The target was a YCII-related domain-containing protein from Acidobacteriaceae: MPPTRPRAENIPRNLKPYFIALFRAGERWNQTEGAEDLPAQQLTFLRTQFEAGVYRAAGPITDGGPISAMAIIEADSLEAAKSVAAQDPAVVAARLVVEVHTALLPALDAVRAEY

The starting binder was a nanobody of 126 residues: EVQLQASGGGLVQAGGSLRLSCAASGRDFINVVMAWFRQAPGKEREFVTAIRWGDGSTSYTDSVKGRFTISRDNAKNTVYLEMNSLKPEDTAVYYCATQAYDLGRGVSFFGNWPYWGQGTQVTVSS

Predicted starting complex, target first:
Amino acid sequence: MPPTRPRAENIPRNLKPYFIALFRAGERWNQTEGAEDLPAQQLTFLRTQFEAGVYRAAGPITDGGPISAMAIIEADSLEAAKSVAAQDPAVVAARLVVEVHTALLPALDAVRAEY
Amino acid sequence: EVQLQASGGGLVQAGGSLRLSCAASGRDFINVVMAWFRQAPGKEREFVTAIRWGDGSTSYTDSVKGRFTISRDNAKNTVYLEMNSLKPEDTAVYYCATQAYDLGRGVSFFGNWPYWGQGTQVTVSS
């Protein structure tokens, strides 16, 4: 008869696959040429990916270290996640470079920030 | 929103020195990277130097390495640019810029420079 062991209380047990994109300064991180429309283009890209349910979260990493931002991506494969992240206008312009990793998280719901 | 105030420019002889400063102000913002850019008349704005707020690491364009030093005062949200051995080629309007996040504004994370100061003129005569 195996002994009964205590369980950690309230630990989620239903992990779901996601992809984590990490963004770093790209080769052209310090250029300003041709950049007037990039902020709006990136925000439009982000809105599209959020509305499609492909990006589940995204934002800057503000600790002043080498990783600039992250995104959590829901996609059918690592290659699909890499392909979507590579379409970010700042990545296309080489202002950022992105690496994508597999991860398991509890299922994410929509998050609402309030002031 | 985040506002940047640059100062310290002027006229100096070649071989001379200047110290620029740039203070960031505003309510509820997080400063991540501060930088200096410069623009000579008729030319594109170019990167000079930057400092990361988290670890203090610095970057310099090749033409200023060994002559210019960026430093920071985190408590004052201020950067300094010490410029030594100035050359006529350094003549430009110097702009400070920051990658900062204003908590009352929408967020972009693409590594652009959303906040810029007005600039300060540096003129180096031969």

The site combined a hydrophobic patch, where helix residues Leu38 and Leu46 met strand residues Phe23 and Ala69, with loops carrying Trp29 and Thr62 to Gly65. The binder's CDR3 set Phe109 and Phe110 against the patch, CDR1 and CDR2 met the Thr62 loop, and framework aromatics covered the Trp29 loop. Numbering runs sequentially along each chain, not by an antibody scheme. Every structure and binding outcome here was computed, not measured.

The first candidate combined V33R in CDR1 with R105K and P114D in CDR3, and predicted binding rose. Arg33 packed on target Trp29, which the shorter valine had not steadily reached, while positions 105 and 114 remained without steady contact. CDR2 also gained contacts with target Gly64 and Pro66. Arginine lying against an indole is a plausible benefit, but the substitutions were not separated. This became the working design.

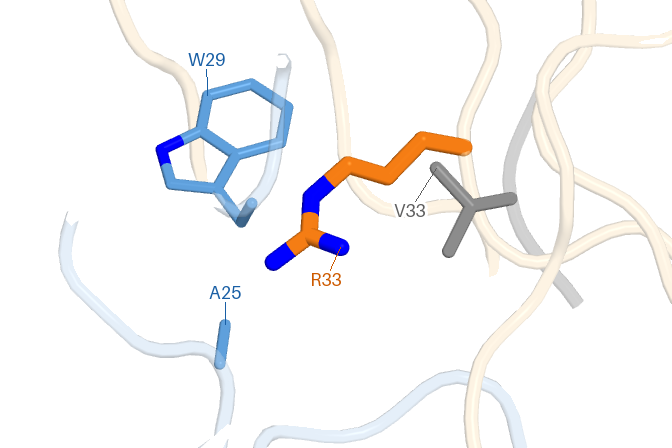
V33R near target Ala25 and Trp29, with the old side chain gray, the new one orange and target residues blue. The close-ups each come from a single predicted structure, whose polar contacts are dashed; the text counts only contacts that most of the models share.

With W53G in CDR2, the binder was expected to bind far less tightly. Trp53 had only grazed target Gly64, yet the variant could not be placed reliably. Contacts do not explain this; removing the side chain entirely may have loosened the loop.

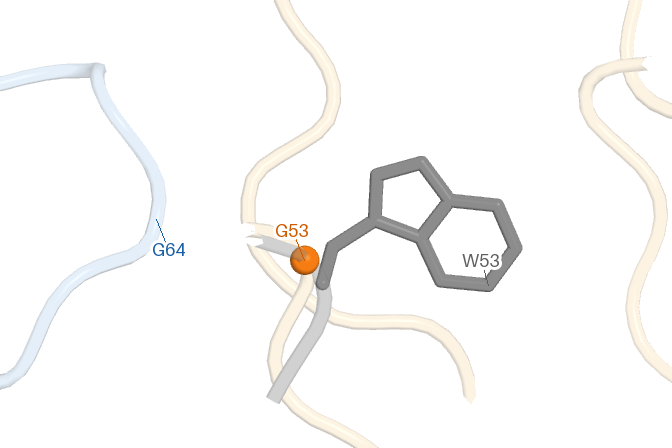
W53G beside target Gly64.

Computationally, the candidate carrying I30V in CDR1 with Y101R and F109Y in CDR3 bound much worse than the working design, and no dependable pose emerged. Ile30 and Tyr101 had packed on target Thr62, and Phe109 in the hydrophobic patch. Shortening the first, charging the second or adding a hydroxyl to the third could each have hurt.

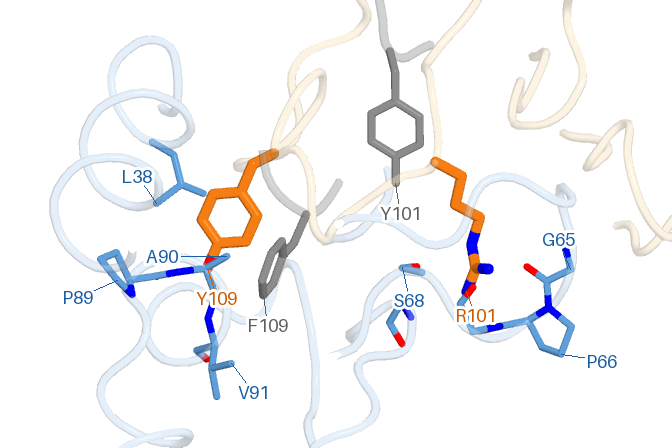
F109Y and Y101R laid onto the earlier design's pose, with target residues including Leu38, Pro66, Ser68 and Ala90.

When S108P was modeled in CDR3, the complex was about as stable as before. Proline packed on target Pro39 as serine had, and a hydrogen bond from binder Asn112 to target Arg95 brought no clear advantage. The working design kept serine.

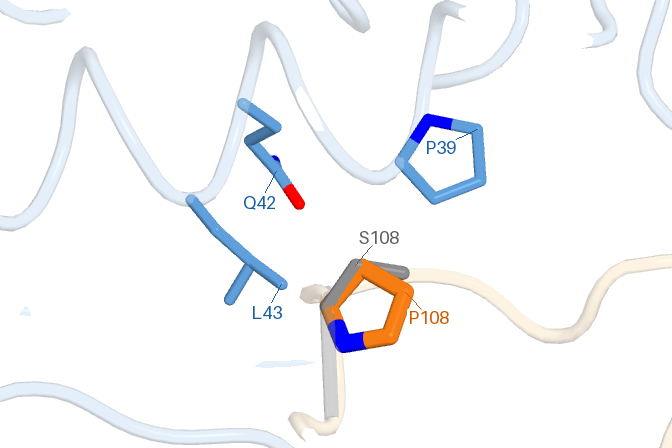
S108P near target Pro39, Gln42 and Leu43.

The predicted affinity of the W53L variant came out ahead. Like tryptophan, this CDR2 leucine only brushed target Gly64, but binder Val32 now packed on target Thr62 and Gly64, and binder Asn112 on target Pro39. The benefit was probably indirect, with a medium-sized side chain letting neighboring loops settle. Leu53 joined the working design.

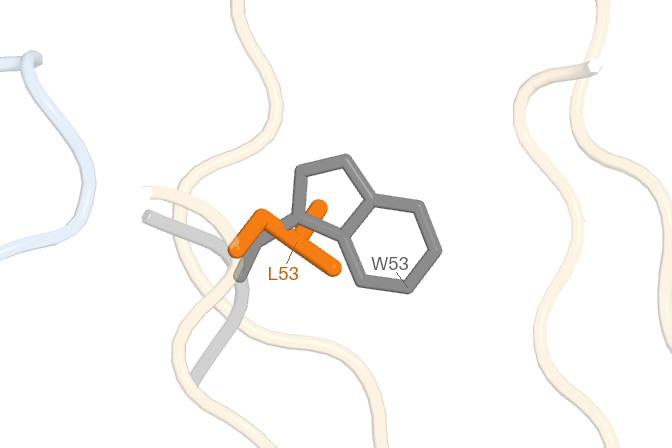
W53L, with no target residue close enough to be drawn.

Next came D55S and S59I in CDR2 with V107F in CDR3; binding dropped sharply, per the model. Ser55 gained a backbone hydrogen bond to target Gly64, Ile59 packed on target Trp29, and Phe107 kept valine's contact with target Pro60. Binder Arg52 exchanged packing on Gly64 for a hydrogen bond to target Gly65. These contacts did not account for so large a loss.

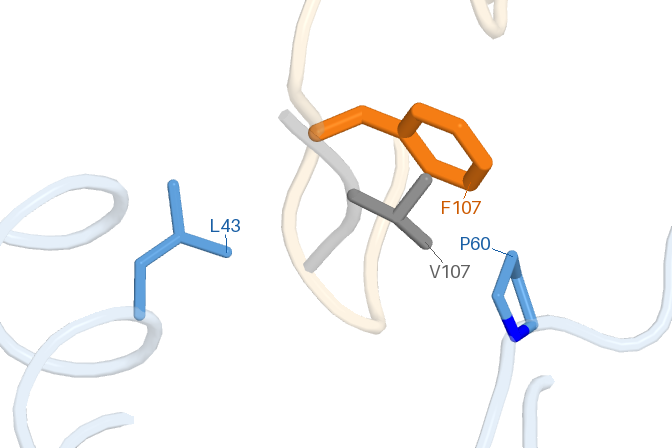
V107F near target Leu43 and Pro60.

With G106P, S108P and F109L, all in CDR3, the binder was expected to bind more tightly. Both prolines packed on target Leu43, which glycine and serine had merely skimmed, and Pro108 also met target Pro39. Leu109 kept most of phenylalanine's contacts and its backbone hydrogen bond to target Gln42. The prolines may have stiffened the loop against the helix, although S108P alone had been neutral earlier. All three entered the working design.

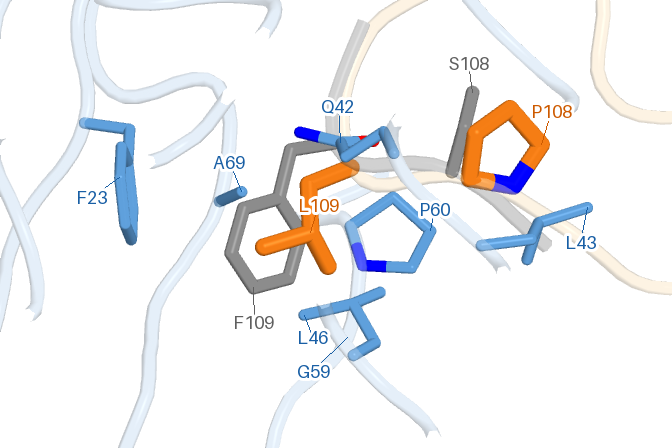
F109L and S108P among target residues including Phe23, Gln42, Leu43 and Leu46.

Computationally, the binder carrying Q99E in CDR3 bound better than the working design. Glutamine had lain loosely near target Trp29, whereas glutamate formed a salt bridge with target Arg95, and the backbone of binder Gly111 hydrogen-bonded to the same arginine. The new charge probably held Arg95 in place, outweighing its closeness to the positive binder Arg33. Glu99 was carried forward.

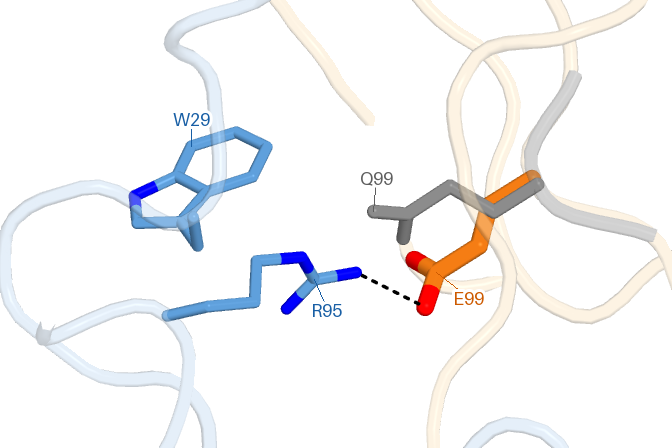
Q99E with target Trp29 and Arg95.

When D55Y in CDR2 was modeled with Y101M and P108S in CDR3, the complex was severely destabilized and had no trustworthy pose. Asp55 had been marginal to the interface, while Tyr101 had covered target Pro60 and Thr62, and Pro108 target Pro39 and Leu43. Losing those rings may have mattered, but no single cause was isolated.

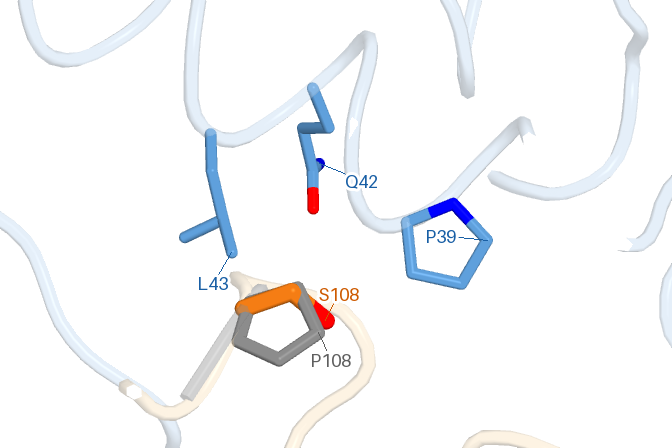
P108S near target Pro39, Gln42 and Leu43.

The predicted affinity of the R52N variant came out behind. In CDR2, arginine had stretched along target Gly64, Gly65 and Pro66; asparagine offered only a hydrogen bond to the Gly64 backbone. Glycines leave a loop's backbone exposed, and a long side chain probably covered it better.

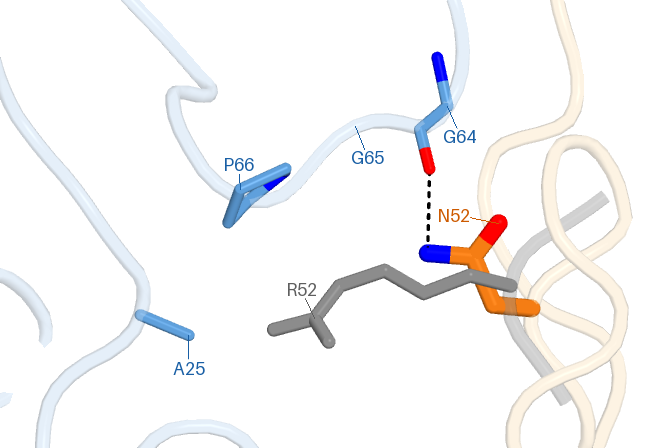
R52N near target Ala25, Gly64, Gly65 and Pro66.

V107T was tried in CDR3, and modeled binding held steady. Threonine, branched like valine and similar in size, still packed on target Pro60, suggesting that this contact tolerated a hydroxyl. The working design retained valine.

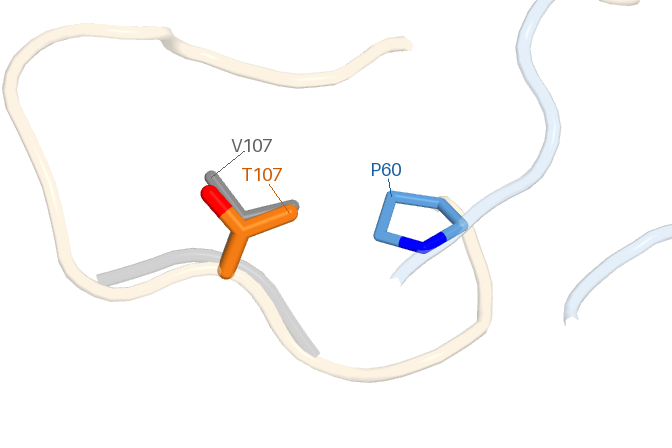
V107T beside target Pro60.

With V107L, P108I and F110I in CDR3, the binder was expected to bind much less tightly. Leu107 moved from target Pro60 to Leu46 and Phe50, Ile108 lost proline's packing on target Pro39 and Leu43, and Ile110 no longer reached target Gln42. Binder Arg52 also lost part of its hold. All three replacements were hydrophobic, so shape was the likely problem.

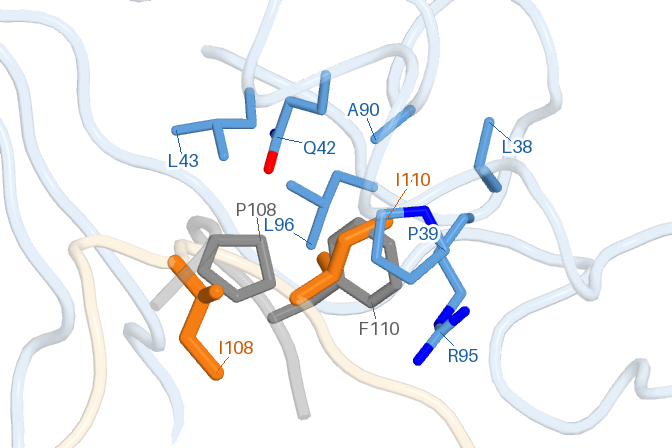
F110I and P108I with target residues including Leu38, Pro39, Leu43 and Leu96.

Computationally, the candidate carrying R33L in CDR1 with P108N and L109Y in CDR3 bound far worse. Leu33 still packed on target Trp29, and Asn108 kept target Leu43 but not Pro39. Tyr109 left the hydrophobic patch for target Pro39 and Gln42, binder Phe110 shifted toward the vacated space, and the Glu99 salt bridge vanished. The patch may have been a poor home for a hydroxyl.

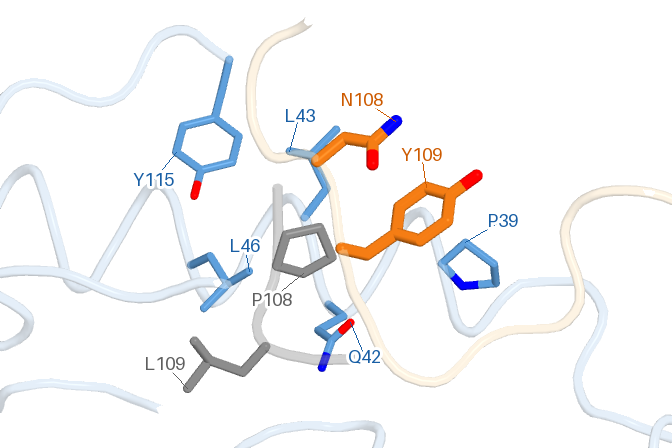
L109Y and P108N, the old binder laid onto the new pose, with target residues including Pro39, Gln42, Leu43 and Leu46.

When R52V was modeled in CDR2, the complex was greatly destabilized. Valine reached only target Gly64, binder Val32 lost its packing, and binder Gly54 lost its backbone hydrogen bond to Gly64. As with asparagine, a shorter side chain seemed unable to span this loop, and valine could offer no hydrogen bond in return.

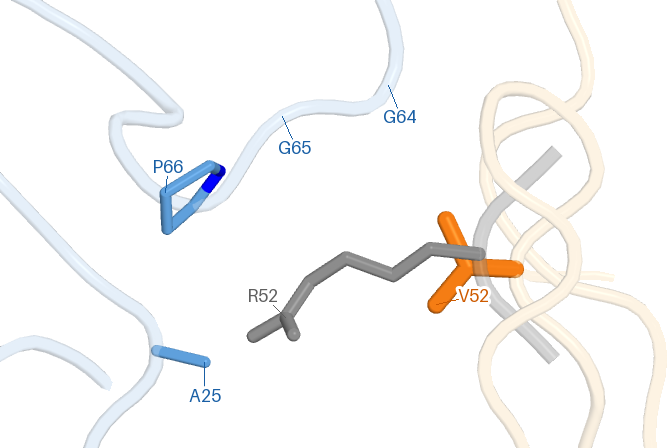
R52V near target Ala25, Gly64, Gly65 and Pro66.

The predicted affinity of the variant with Y101F, L109Y and G111A, all in CDR3, came out far behind. Phe101 preserved tyrosine's packing, but Tyr109 lost leucine's contacts with target Phe23, Gln42 and Ala69. Ala111 lacked glycine's hydrogen bond to target Arg95, and the Glu99 salt bridge broke too. Tyrosine at 109 was again a suspect, though never tested alone.

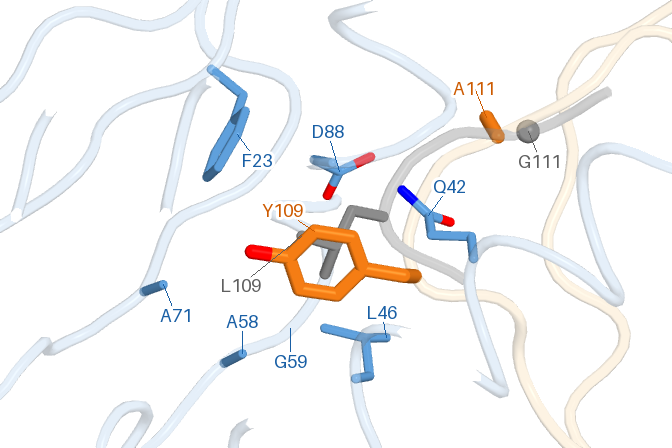
L109Y and G111A with target residues including Phe23, Gln42, Leu46 and Asp88.

S59G was tried in CDR2, and predicted binding fell. Serine had touched target Trp29 only lightly, and glycine made no lasting contact. That small change hardly explained the result; added backbone flexibility may have contributed.

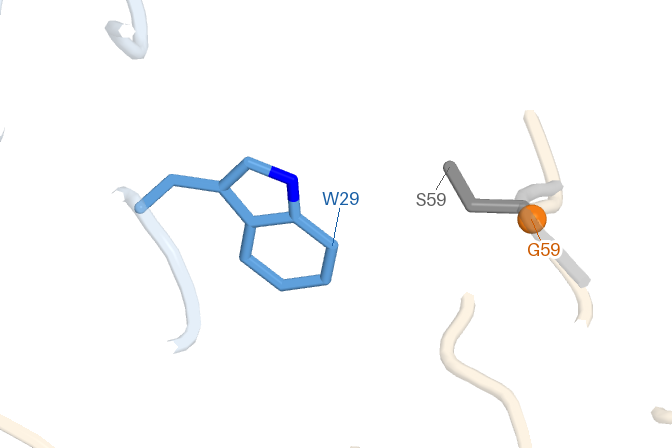
S59G beside target Trp29.

With F110W in CDR3, the binder was expected to bind less tightly. Tryptophan kept most of phenylalanine's contacts but lost target Gln42, while binder Pro108 left target Pro39 and the Glu99 salt bridge disappeared. The larger ring probably displaced the surrounding loop.

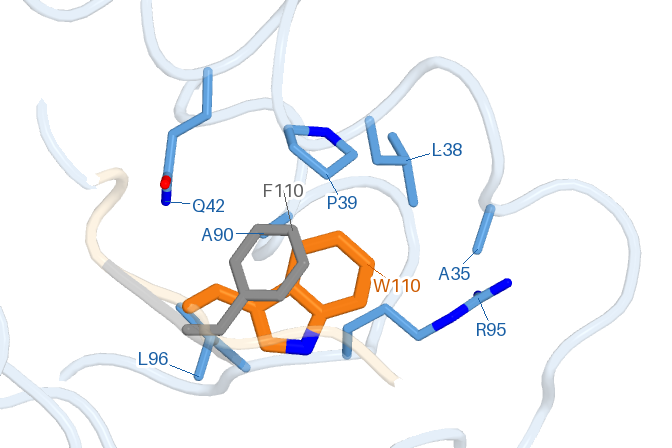
F110W among target residues including Leu38, Pro39, Ala90, Arg95 and Leu96.

The best design overall was therefore the one completed by Q99E, which also carried V33R, W53L, R105K, G106P, S108P, F109L and P114D. It had a confidently modeled interface and was predicted to bind far better than the start.

Its sequence was: EVQLQASGGGLVQAGGSLRLSCAASGRDFINVRMAWFRQAPGKEREFVTAIRLGDGSTSYTDSVKGRFTISRDNAKNTVYLEMNSLKPEDTAVYYCATEAYDLGKPVPLFGNWDYWGQGTQVTVSS

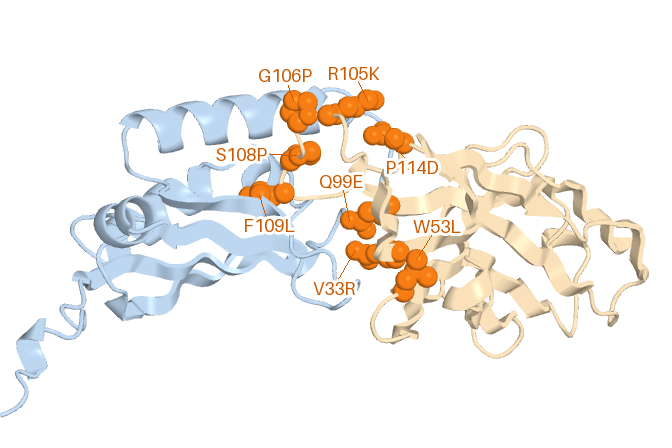
The whole final complex, with the target pale blue, the binder pale orange and side chains that differ from the start as orange spheres.

For this target, the predictions favor a CDR3 that fills the hydrophobic patch with closely fitting side chains: leucine at 109 against target Phe23 and Leu46, and phenylalanine at 110 against target Leu38, Ala90 and Leu96. Prolines at 106 and 108 suit the helix at target Leu43, although their support comes from a combined change. Target Arg95 calls for glutamate at binder position 99, with Gly111 nearby. The target's Thr62 to Pro66 loop is best met by the long Arg52, with leucine at 53 and Tyr101 alongside, while binder Arg33, Phe47 and Trp113 cover target Trp29. Position 107 accepts valine or threonine.

The predictions argue against short side chains at 52, glycine at 53 or 59, and tryptophan at 110. Less certainly, they also disfavor tyrosine at 109 and replacing Tyr101, both of which were tried only alongside other substitutions.